# A helical minibinder against a polyhydroxyalkanoic acid synthase

Covering nonpolar side chains with a helix poses a problem of fit: the helix must fill the space between them without crowding them or stranding nearby polar groups. Here the surface belonged to a polyhydroxyalkanoic acid synthase from an unclassified Oleiphilus, possibly a single domain of the enzyme, where helices and strands presented aromatic and aliphatic residues bordered by charged ones.

Target sequence: MSVIQVVREHHLAHDEIKKISEDMVVSLAEEFGVKYHWEGDTVRFKGAGAKGRMTVLPQQVDLKMELGFLLMPLKSKIEKSIIRRLDECLS

The starting binder had 76 residues in two helices: MSEEVRREVEREAERITDEIMREVEEALREAGEEEAESGEMRRWLRSLREAIRRSLRFVLMLAANLTLQLARANNN

The two are predicted to dock like this:
């Protein structure tokens, strides 16, 4: 498994959460040199050794990311250990 | 985003990078790659470390920002 997923709940109106999500992505894109584009309620991004998307839903924001270094030919045991540690940090 | 949160993200990125590199080096040692501790292997490991750090800095910053922004918004 090479995908990291972060889900956070919200109780905001669609326009409010979409604005917050956009401001967040714009700010980080400028800092890290990441390109992005919207597809409806999903913003897709690529750069800084990662790619992914953030989807705005009625009561949650769903963030999925792939890390470039996990796509390298690493031994399966090492990759599983890395993913486990990242899940613990991001939860 | 506050400078304190940014410093925390940077520290976490470095800590996790260190842990990942220790596991990679241990796996190489267990696989009998001791002769591969040449200058080329060390340069490859250094390049890998930098790639990991860059990716983690971005991912952790994005996740932290999402968490903080939603926590702040939900309390309003």
């Amino acid at each position: 498994m090479s995908v990291i997923q972060v889900v956070r709940e919200h109780h905001l109106a669609h326009d409010e959460i979409k604005k917050i999500s956009e401001d967040m992505v714009v700010s980080l894109a400028e800092e890290f040199g990441v390109k992005y584009h919207w597809e409806g309620d999903t913003v897709r991004f690529k750069g800084a050794g990662a790619k992914g998307r953030m989807t705005v839903l009625p009561q949650q924001v769903d963030l999925k990311m792939e890390l470039g270094f996990l796509l390298m030919p690493l031994k399966s045991k090492i990759e599983k250990s890395i993913i486990r540690r990242l899940d613990e940090c991001l939860s | 985003m506050s400078e304190e949160v940014r410093r925390e993200v940077e520290r976490e990125a470095e800590r996790i990078t260190d842990e990942i590199m220790r596991e990679v080096e241990e796996a190489l040692r267990e696989a009998g790659e001791e002769e591969a501790e040449s200058g080329e292997m060390r340069r490859w490991l250094r390049s890998l470390r930098e790639a990991i750090r860059r990716s983690l800095r971005f991912v952790l910053m994005l996740a932290a920002n999402l968490t903080l922004q939603l926590a702040r918004a939900n309390n309003n």

All structures and outcomes below were computed, and none was confirmed by experiment. Each candidate carried several binder mutations and was compared with the reference, the best design up to that point.

Candidate 1. Arg15 went to Glu, Ser55 to Gly and Asn74 to Glu. Arg15 had no steady partner; on the second helix, Ser55 hydrogen-bonded to the backbone of target Gly49 and touched Phe69, and Asn74 bonded to the backbone of target Glu9 and His11. Predicted binding was improved, and this became the reference. In a shifted pose, Gly55 made a backbone-to-backbone hydrogen bond with target Ala48, perhaps because losing the side chain allowed a closer approach. Glu74 kept the His11 bond and packed against target His11 and Leu12, while Glu15 stayed free.

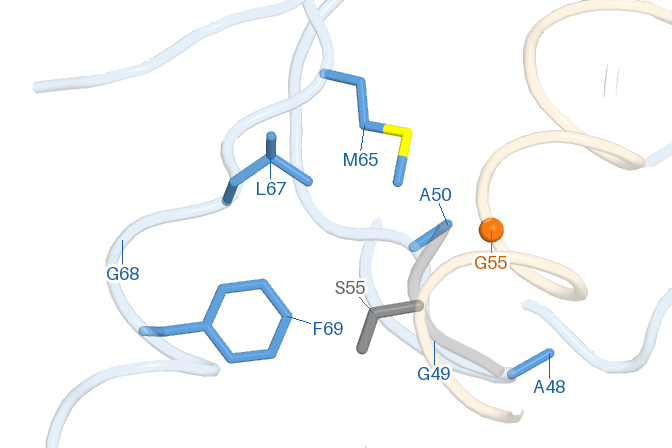
Ser55 to Gly near target Ala48, Gly49 and Phe69, with the old side chain gray, the new one orange and target residues blue. Here and below, any dashes link polar atoms that lie close in one sampled model; the text follows the consensus of the predictions, so the two can differ.

Candidate 2. Val24, which packed against target Ile82, became Leu, and Arg57, which grazed target Phe32, became Trp. Predicted binding was weaker. Trp57 lay against Phe32, but the binder moved and Leu24 only brushed target Leu70. The aromatic contact apparently did not repay the lost packing, including that of binder Ile20 against target Leu86 and Leu90.

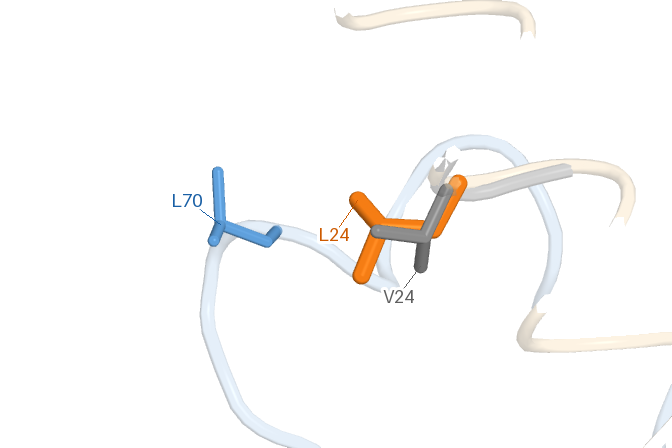
Val24 to Leu beside target Leu70, with the old binder laid onto the new pose.

Candidate 3. The mutations were Ile16 to Val, Arg54 to Met and Phe58 to Met. Ile16 had skimmed target Ile4 and Leu90, Arg54 rested on target Ala48, and Phe58 sat among target Leu28, Ala29, Phe32, Val34, Phe45 and Ala50. Predicted binding was sharply reduced, and no reliable pose emerged. Removing the ring from so extensive a nonpolar pocket was a plausible cause, though not an isolated one.

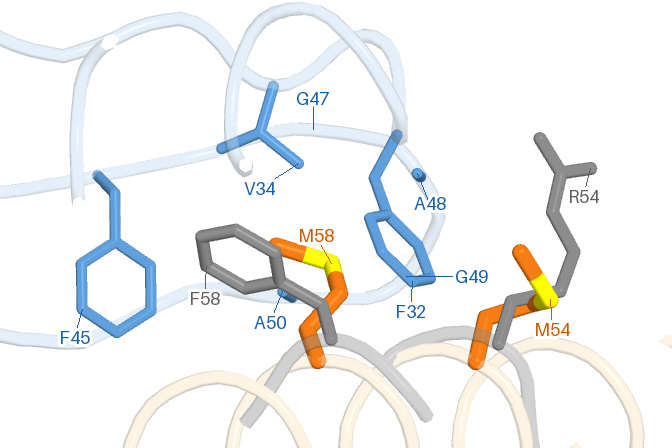
Phe58 to Met and Arg54 to Met near target Phe32, Val34 and Phe45, with the variant laid onto the earlier pose.

Candidate 4. Glu23 went to Lys, and Leu56 and Leu66 each to Phe. Glu23 had formed a salt bridge with target Arg85, Leu56 touched target Ile4 and Met65, and Leu66 touched target Arg8, Met24 and Val61. The set was predicted to be severely damaging. The complex could not be modelled with confidence, but a positive charge facing Arg85 and rigid rings in spaces occupied by leucine could each have interfered.

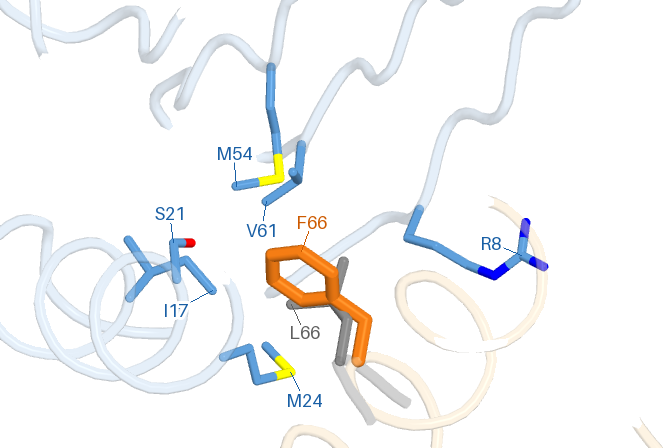
Leu66 to Phe among target Arg8, Met24, Met54 and Val61.

Candidate 5. Ile52 became Val, Arg54 became His and Leu56 became Met. Ile52 had lightly touched target Met65 and Leu70, Arg54 lay on target Ala48, and Leu56 on target Ile4 and Met65. Predicted binding was essentially unchanged, and the reference stood. Val52 remained marginal, His54 packed against target Phe32 and bonded to its backbone, and Met56 kept the partners of the leucine. Like contacts seemed to have been exchanged for like.

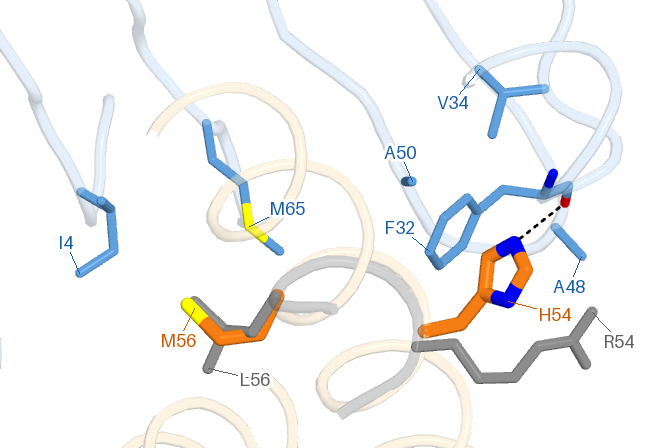
Arg54 to His and Leu56 to Met near target Ile4, Phe32, Ala48 and Met65.

Candidate 6. Ala36, without a steady partner, went to Glu; Ile52, at the fringe of target Met65 and Leu70, to Leu; and Ala73, against target Leu12, to Leu. These mutations were predicted to be tolerated, without displacing the reference. Glu36 remained free, Leu52 packed against target Leu70, and Leu73 reached target Ile20. The pose shifted, and lost first-helix contacts with target Leu86, Cys89 and Leu90 may have offset the gains.

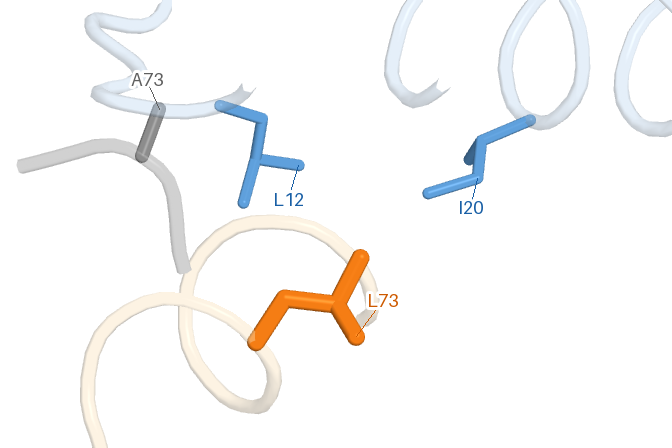
Ala73 to Leu near target Leu12 and Ile20, with the old binder laid onto the new pose.

Candidate 7. Leu28 changed to Asp, and Met41 and Phe58 each to Tyr. Binder Leu28 had grazed target Leu74 and Ile78, Met41 had no regular contact, and Phe58 filled the pocket around target Phe32 and Phe45. Predicted binding was much weaker. Neither Asp28 nor Tyr41 engaged the target, and Tyr58 stayed in the pocket as the pose moved. Burying a hydroxyl among nonpolar groups may have been costly, although Asp28 could have shared the blame.

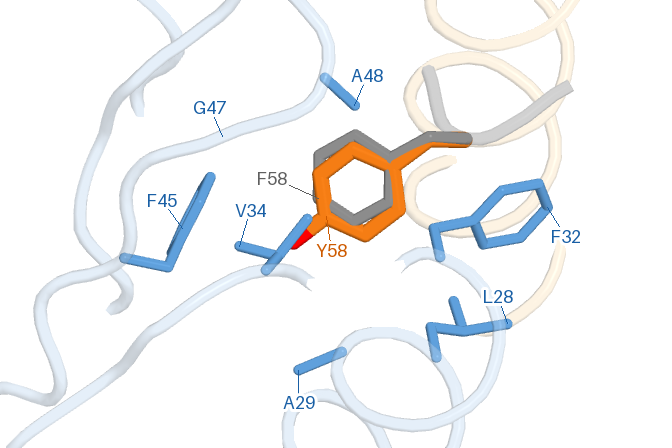
Phe58 to Tyr among target Leu28, Phe32, Val34 and Phe45, with the old binder laid onto the new pose.

Candidate 8. Glu19 went to Asp, Arg57 to Lys and Leu62 to Tyr. The old residues had, respectively, touched target Cys89, brushed target Phe32, and nestled among target Met24, Leu28 and Leu63. Predicted binding was greatly reduced. Asp19 paired with target Arg85, Lys57 stayed peripheral, and Tyr62 additionally reached target Val25, Phe45 and Met54. The binder shifted, suggesting that this hydrophobic recess accommodated a large, polar-tipped ring poorly despite the added contacts.

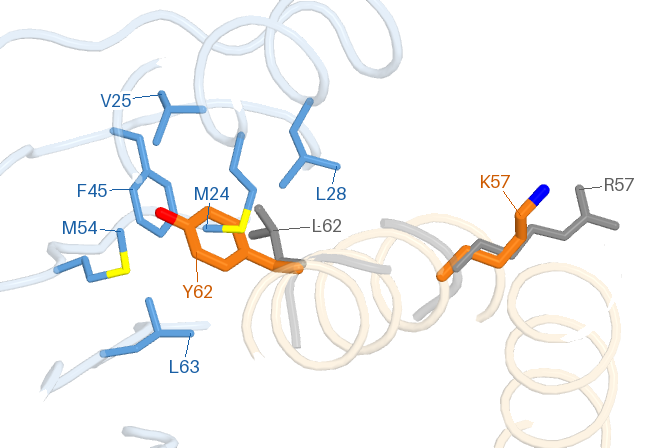
Leu62 to Tyr and Arg57 to Lys near target Met24, Leu28 and Phe45, with the old binder laid onto the new pose.

Candidate 9. The mutations were Ile20 to Phe, Gly55 to Asn and Asn65 to Tyr. Binder Ile20 had packed against target Leu86 and Leu90, Gly55 bonded to target Ala48, and Asn65 lay on target Met24 and Leu28. The combination was predicted to be damaging. Tyr65 kept those partners, but Phe20 moved to target Pro73 and Leu74. Asn55 touched target Ala48, Gly49 and Leu71 without the backbone bond, as might be expected if a side chain hindered close approach.

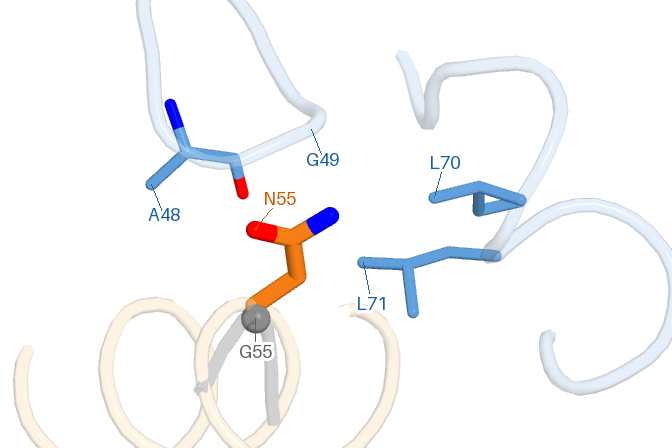
Gly55 to Asn near target Ala48, Gly49 and Leu71, with the old binder laid onto the new pose.

Candidate 10. Val59 became Ile, Asn65 became Ser and Glu74 became Asn. Val59 had contacted target Phe45, Leu63 and Met65; Asn65, target Met24 and Leu28; and Glu74, target His11 and Leu12. Predicted binding was reduced. In an altered pose, Ile59 lay against target Ala50, Met65 and Leu67, Ser65 kept only Met24, and Asn74 scarcely reached His11. The two shorter side chains probably gave up useful contact.

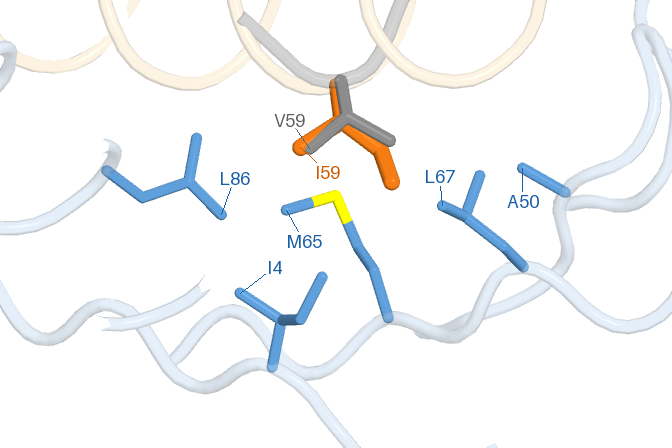
Val59 to Ile near target Ala50, Met65 and Leu67, with the old binder laid onto the new pose.

Candidate 11. Ala64, which had no steady partner, went to Leu, and Leu70, which touched target His10, went to Ile. Predicted binding was stronger, and both mutations entered the reference. Leu64 packed against target Ile82 and Arg85, while Ile70 added target Ile17 and Val61 to His10. Aliphatic side chains had apparently filled unused space on both sides of the second helix. The pose also changed, bringing binder Met1 against target Met24.

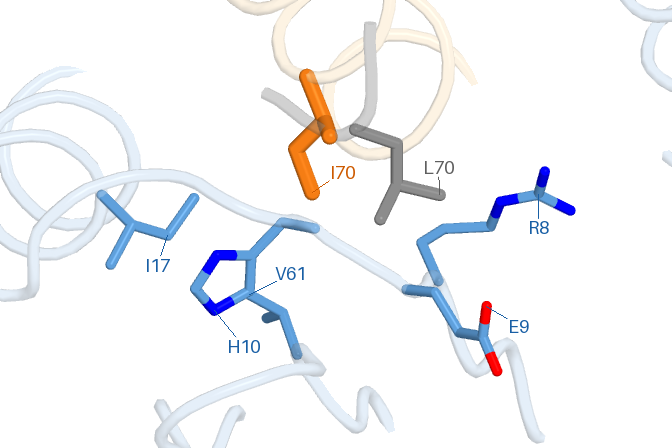
Leu70 to Ile near target His10, Ile17 and Val61, with the old binder laid onto the new pose.

Candidate 12. Asn65 went to Ser, Gln69 to Thr and Glu74 to Asn. Asn65 had rested on target Met24, Gln69 skimmed target Ile20 and Met24, and Glu74 touched target His10 and Leu12 while bonding to the His11 backbone. Against the new reference, predicted binding was weaker. Ser65 and Thr69 both met Met24, and Asn74 bonded to the backbone of target Glu9 and His11 but lost Leu12. The reach of glutamate may have mattered more than an extra hydrogen bond.

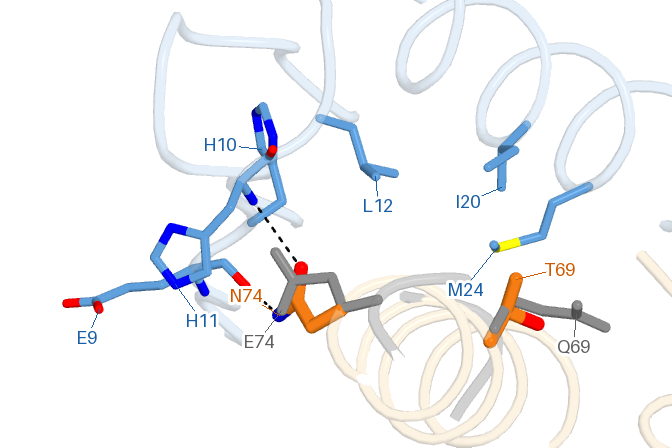
Glu74 to Asn and Gln69 to Thr near target Glu9, His11, Leu12 and Met24.

Candidate 13. Leu64, against target Ile82 and Arg85, became Phe; Gln69, at the edge of target Ile20 and Met24, became Asp; and Glu74, bonded to target His11, became Arg. Predicted binding was reduced. Phe64 added target Ser81, but Asp69 set a charge against nonpolar Ile20 and Met24. Arg74 lost the backbone bond and approached target Arg8, where repulsion was likely.

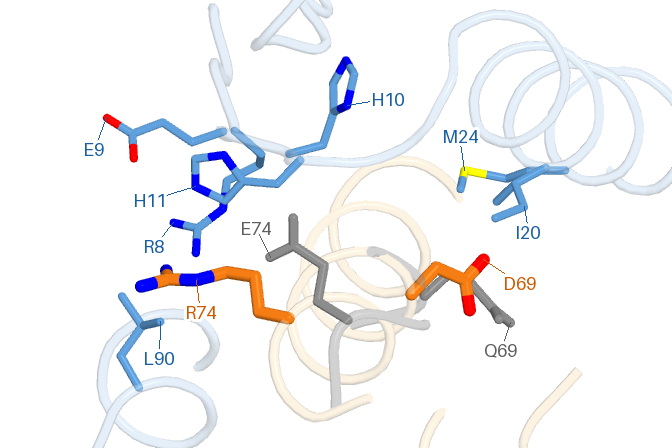
Glu74 to Arg and Gln69 to Asp near target Arg8, His11, Ile20 and Met24.

Candidate 14. Ala51 changed to Tyr, Phe58 to His and Glu74 to Asp. Ala51 had brushed target Leu70, Phe58 contacted target Leu28, Phe32, Val34, Phe45 and Ala48, and Glu74 lay along target His10 to Leu12. The changes were predicted to be highly damaging. Tyr51 met target Gly49 and Gly68, and Asp74 retained only His11. His58 lost Leu28, Val34 and Phe45, suggesting that a smaller, polar ring was a poor substitute in this pocket.

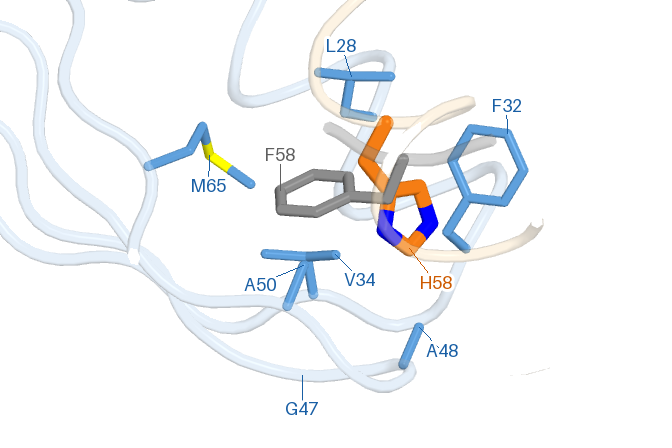
Phe58 to His among target Leu28, Phe32, Val34 and Ala48.

Candidate 15. Ala73 went to Leu and Glu74 to Asn. Both had touched target Leu12, and Glu74 also held target His10 and His11. Predicted binding was far weaker. Leu73 added target Ile20, whereas Asn74 kept only a bond to the backbone of target Glu9. Since Leu73 had been tolerated in candidate 6, albeit in another background, suspicion fell on Asn74 or the pairing. The contacts did not explain the size of the loss.

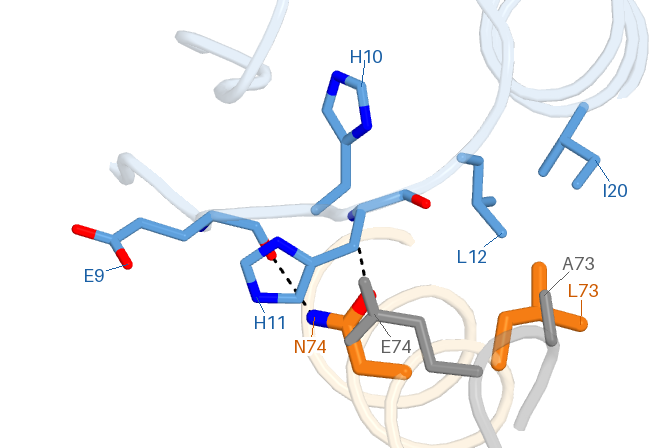
Glu74 to Asn and Ala73 to Leu near target Glu9, His11, Leu12 and Ile20.

Candidate 16. Glu12 became His, Gly32 became Tyr and Leu68 became Phe. Glu12 had formed a salt bridge with target Arg85 but lay near target Glu88, Gly32 had no steady partner, and Leu68 touched target Cys89. The set was predicted to be advantageous and was carried forward. His12 hydrogen-bonded to Arg85 and touched Cys89, while binder Glu15 took over the salt bridge. Phe68 spread across target Leu86, Cys89 and Leu90, and Tyr32 remained free. Relief of repulsion and broader nonpolar coverage could both have contributed.

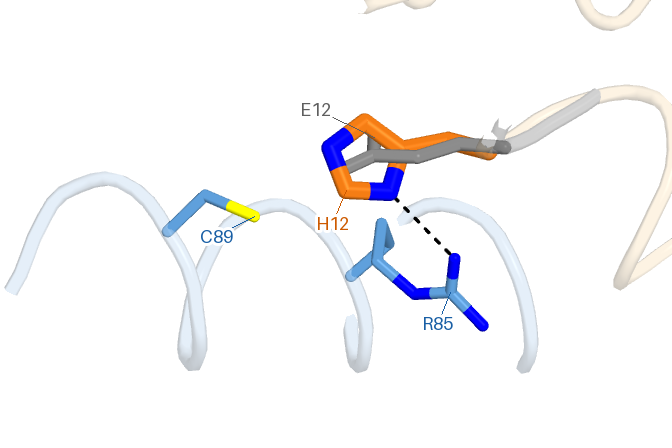
Glu12 to His beside target Arg85 and Cys89.

Candidate 17. Arg57 went to Gln, Leu60 to Met and Gln69 to Arg. Arg57 had paired with target Glu31 and lain on Phe32, Leu60 touched target Ile82, and Gln69 grazed target Ile20. Predicted binding was markedly reduced. Met60 kept Ile82 and Gln57 kept Phe32, but the salt bridges from binder positions 57 and 6 to Glu31 both disappeared. That loss, together with the charge of Arg69 against target Ile20 and Met24, offered a likely explanation.

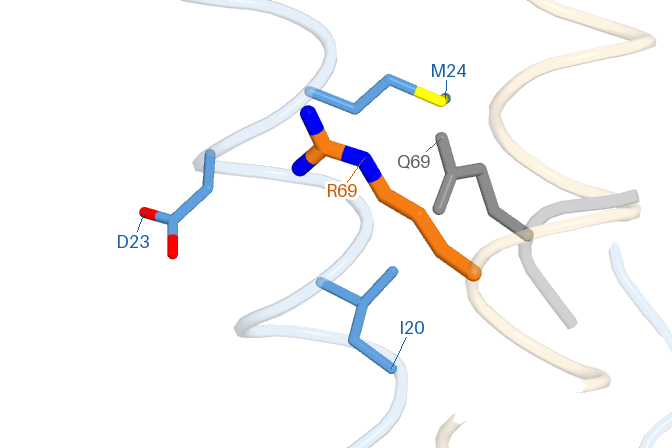
Gln69 to Arg near target Ile20, Asp23 and Met24.

The best design was candidate 16, which combined its own mutations with those of candidates 1 and 11. Its interface was modelled with confidence, and its predicted binding was far stronger than that of the starting binder.

Final sequence: MSEEVRREVERHAEEITDEIMREVEEALREAYEEEAESGEMRRWLRSLREAIRRGLRFVLMLALNLTFQIARAENN

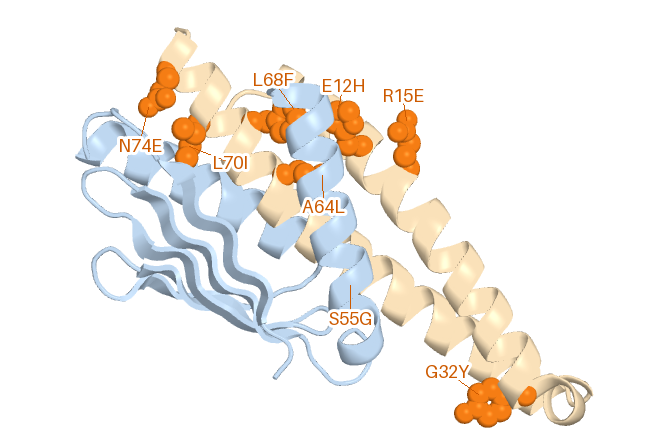
The final complex, with the target pale blue, the binder pale orange and side chains that differ from the start shown as orange spheres.

The predictions favored a largely hydrophobic second helix, although no mutation was tested alone. Binder Phe58 occupied the pocket around target Phe32, Val34 and Phe45, while Leu62 and Leu66 covered target Met24, Met54 and Leu63. The interface widened with binder Leu64 against target Ile82, Ile70 against target Ile17 and Val61, and Phe68 over target Leu86 to Leu90, and the best design kept Gly at 55. At the rim, the predictions favored binder Glu74 beside the target His11 backbone, Arg6 and Arg57 facing target Glu31, and His12 and Glu15 facing target Arg85. They argued against replacing Phe58 or Glu74, putting aromatic rings at binder positions 62 or 66, and placing a charge at 69.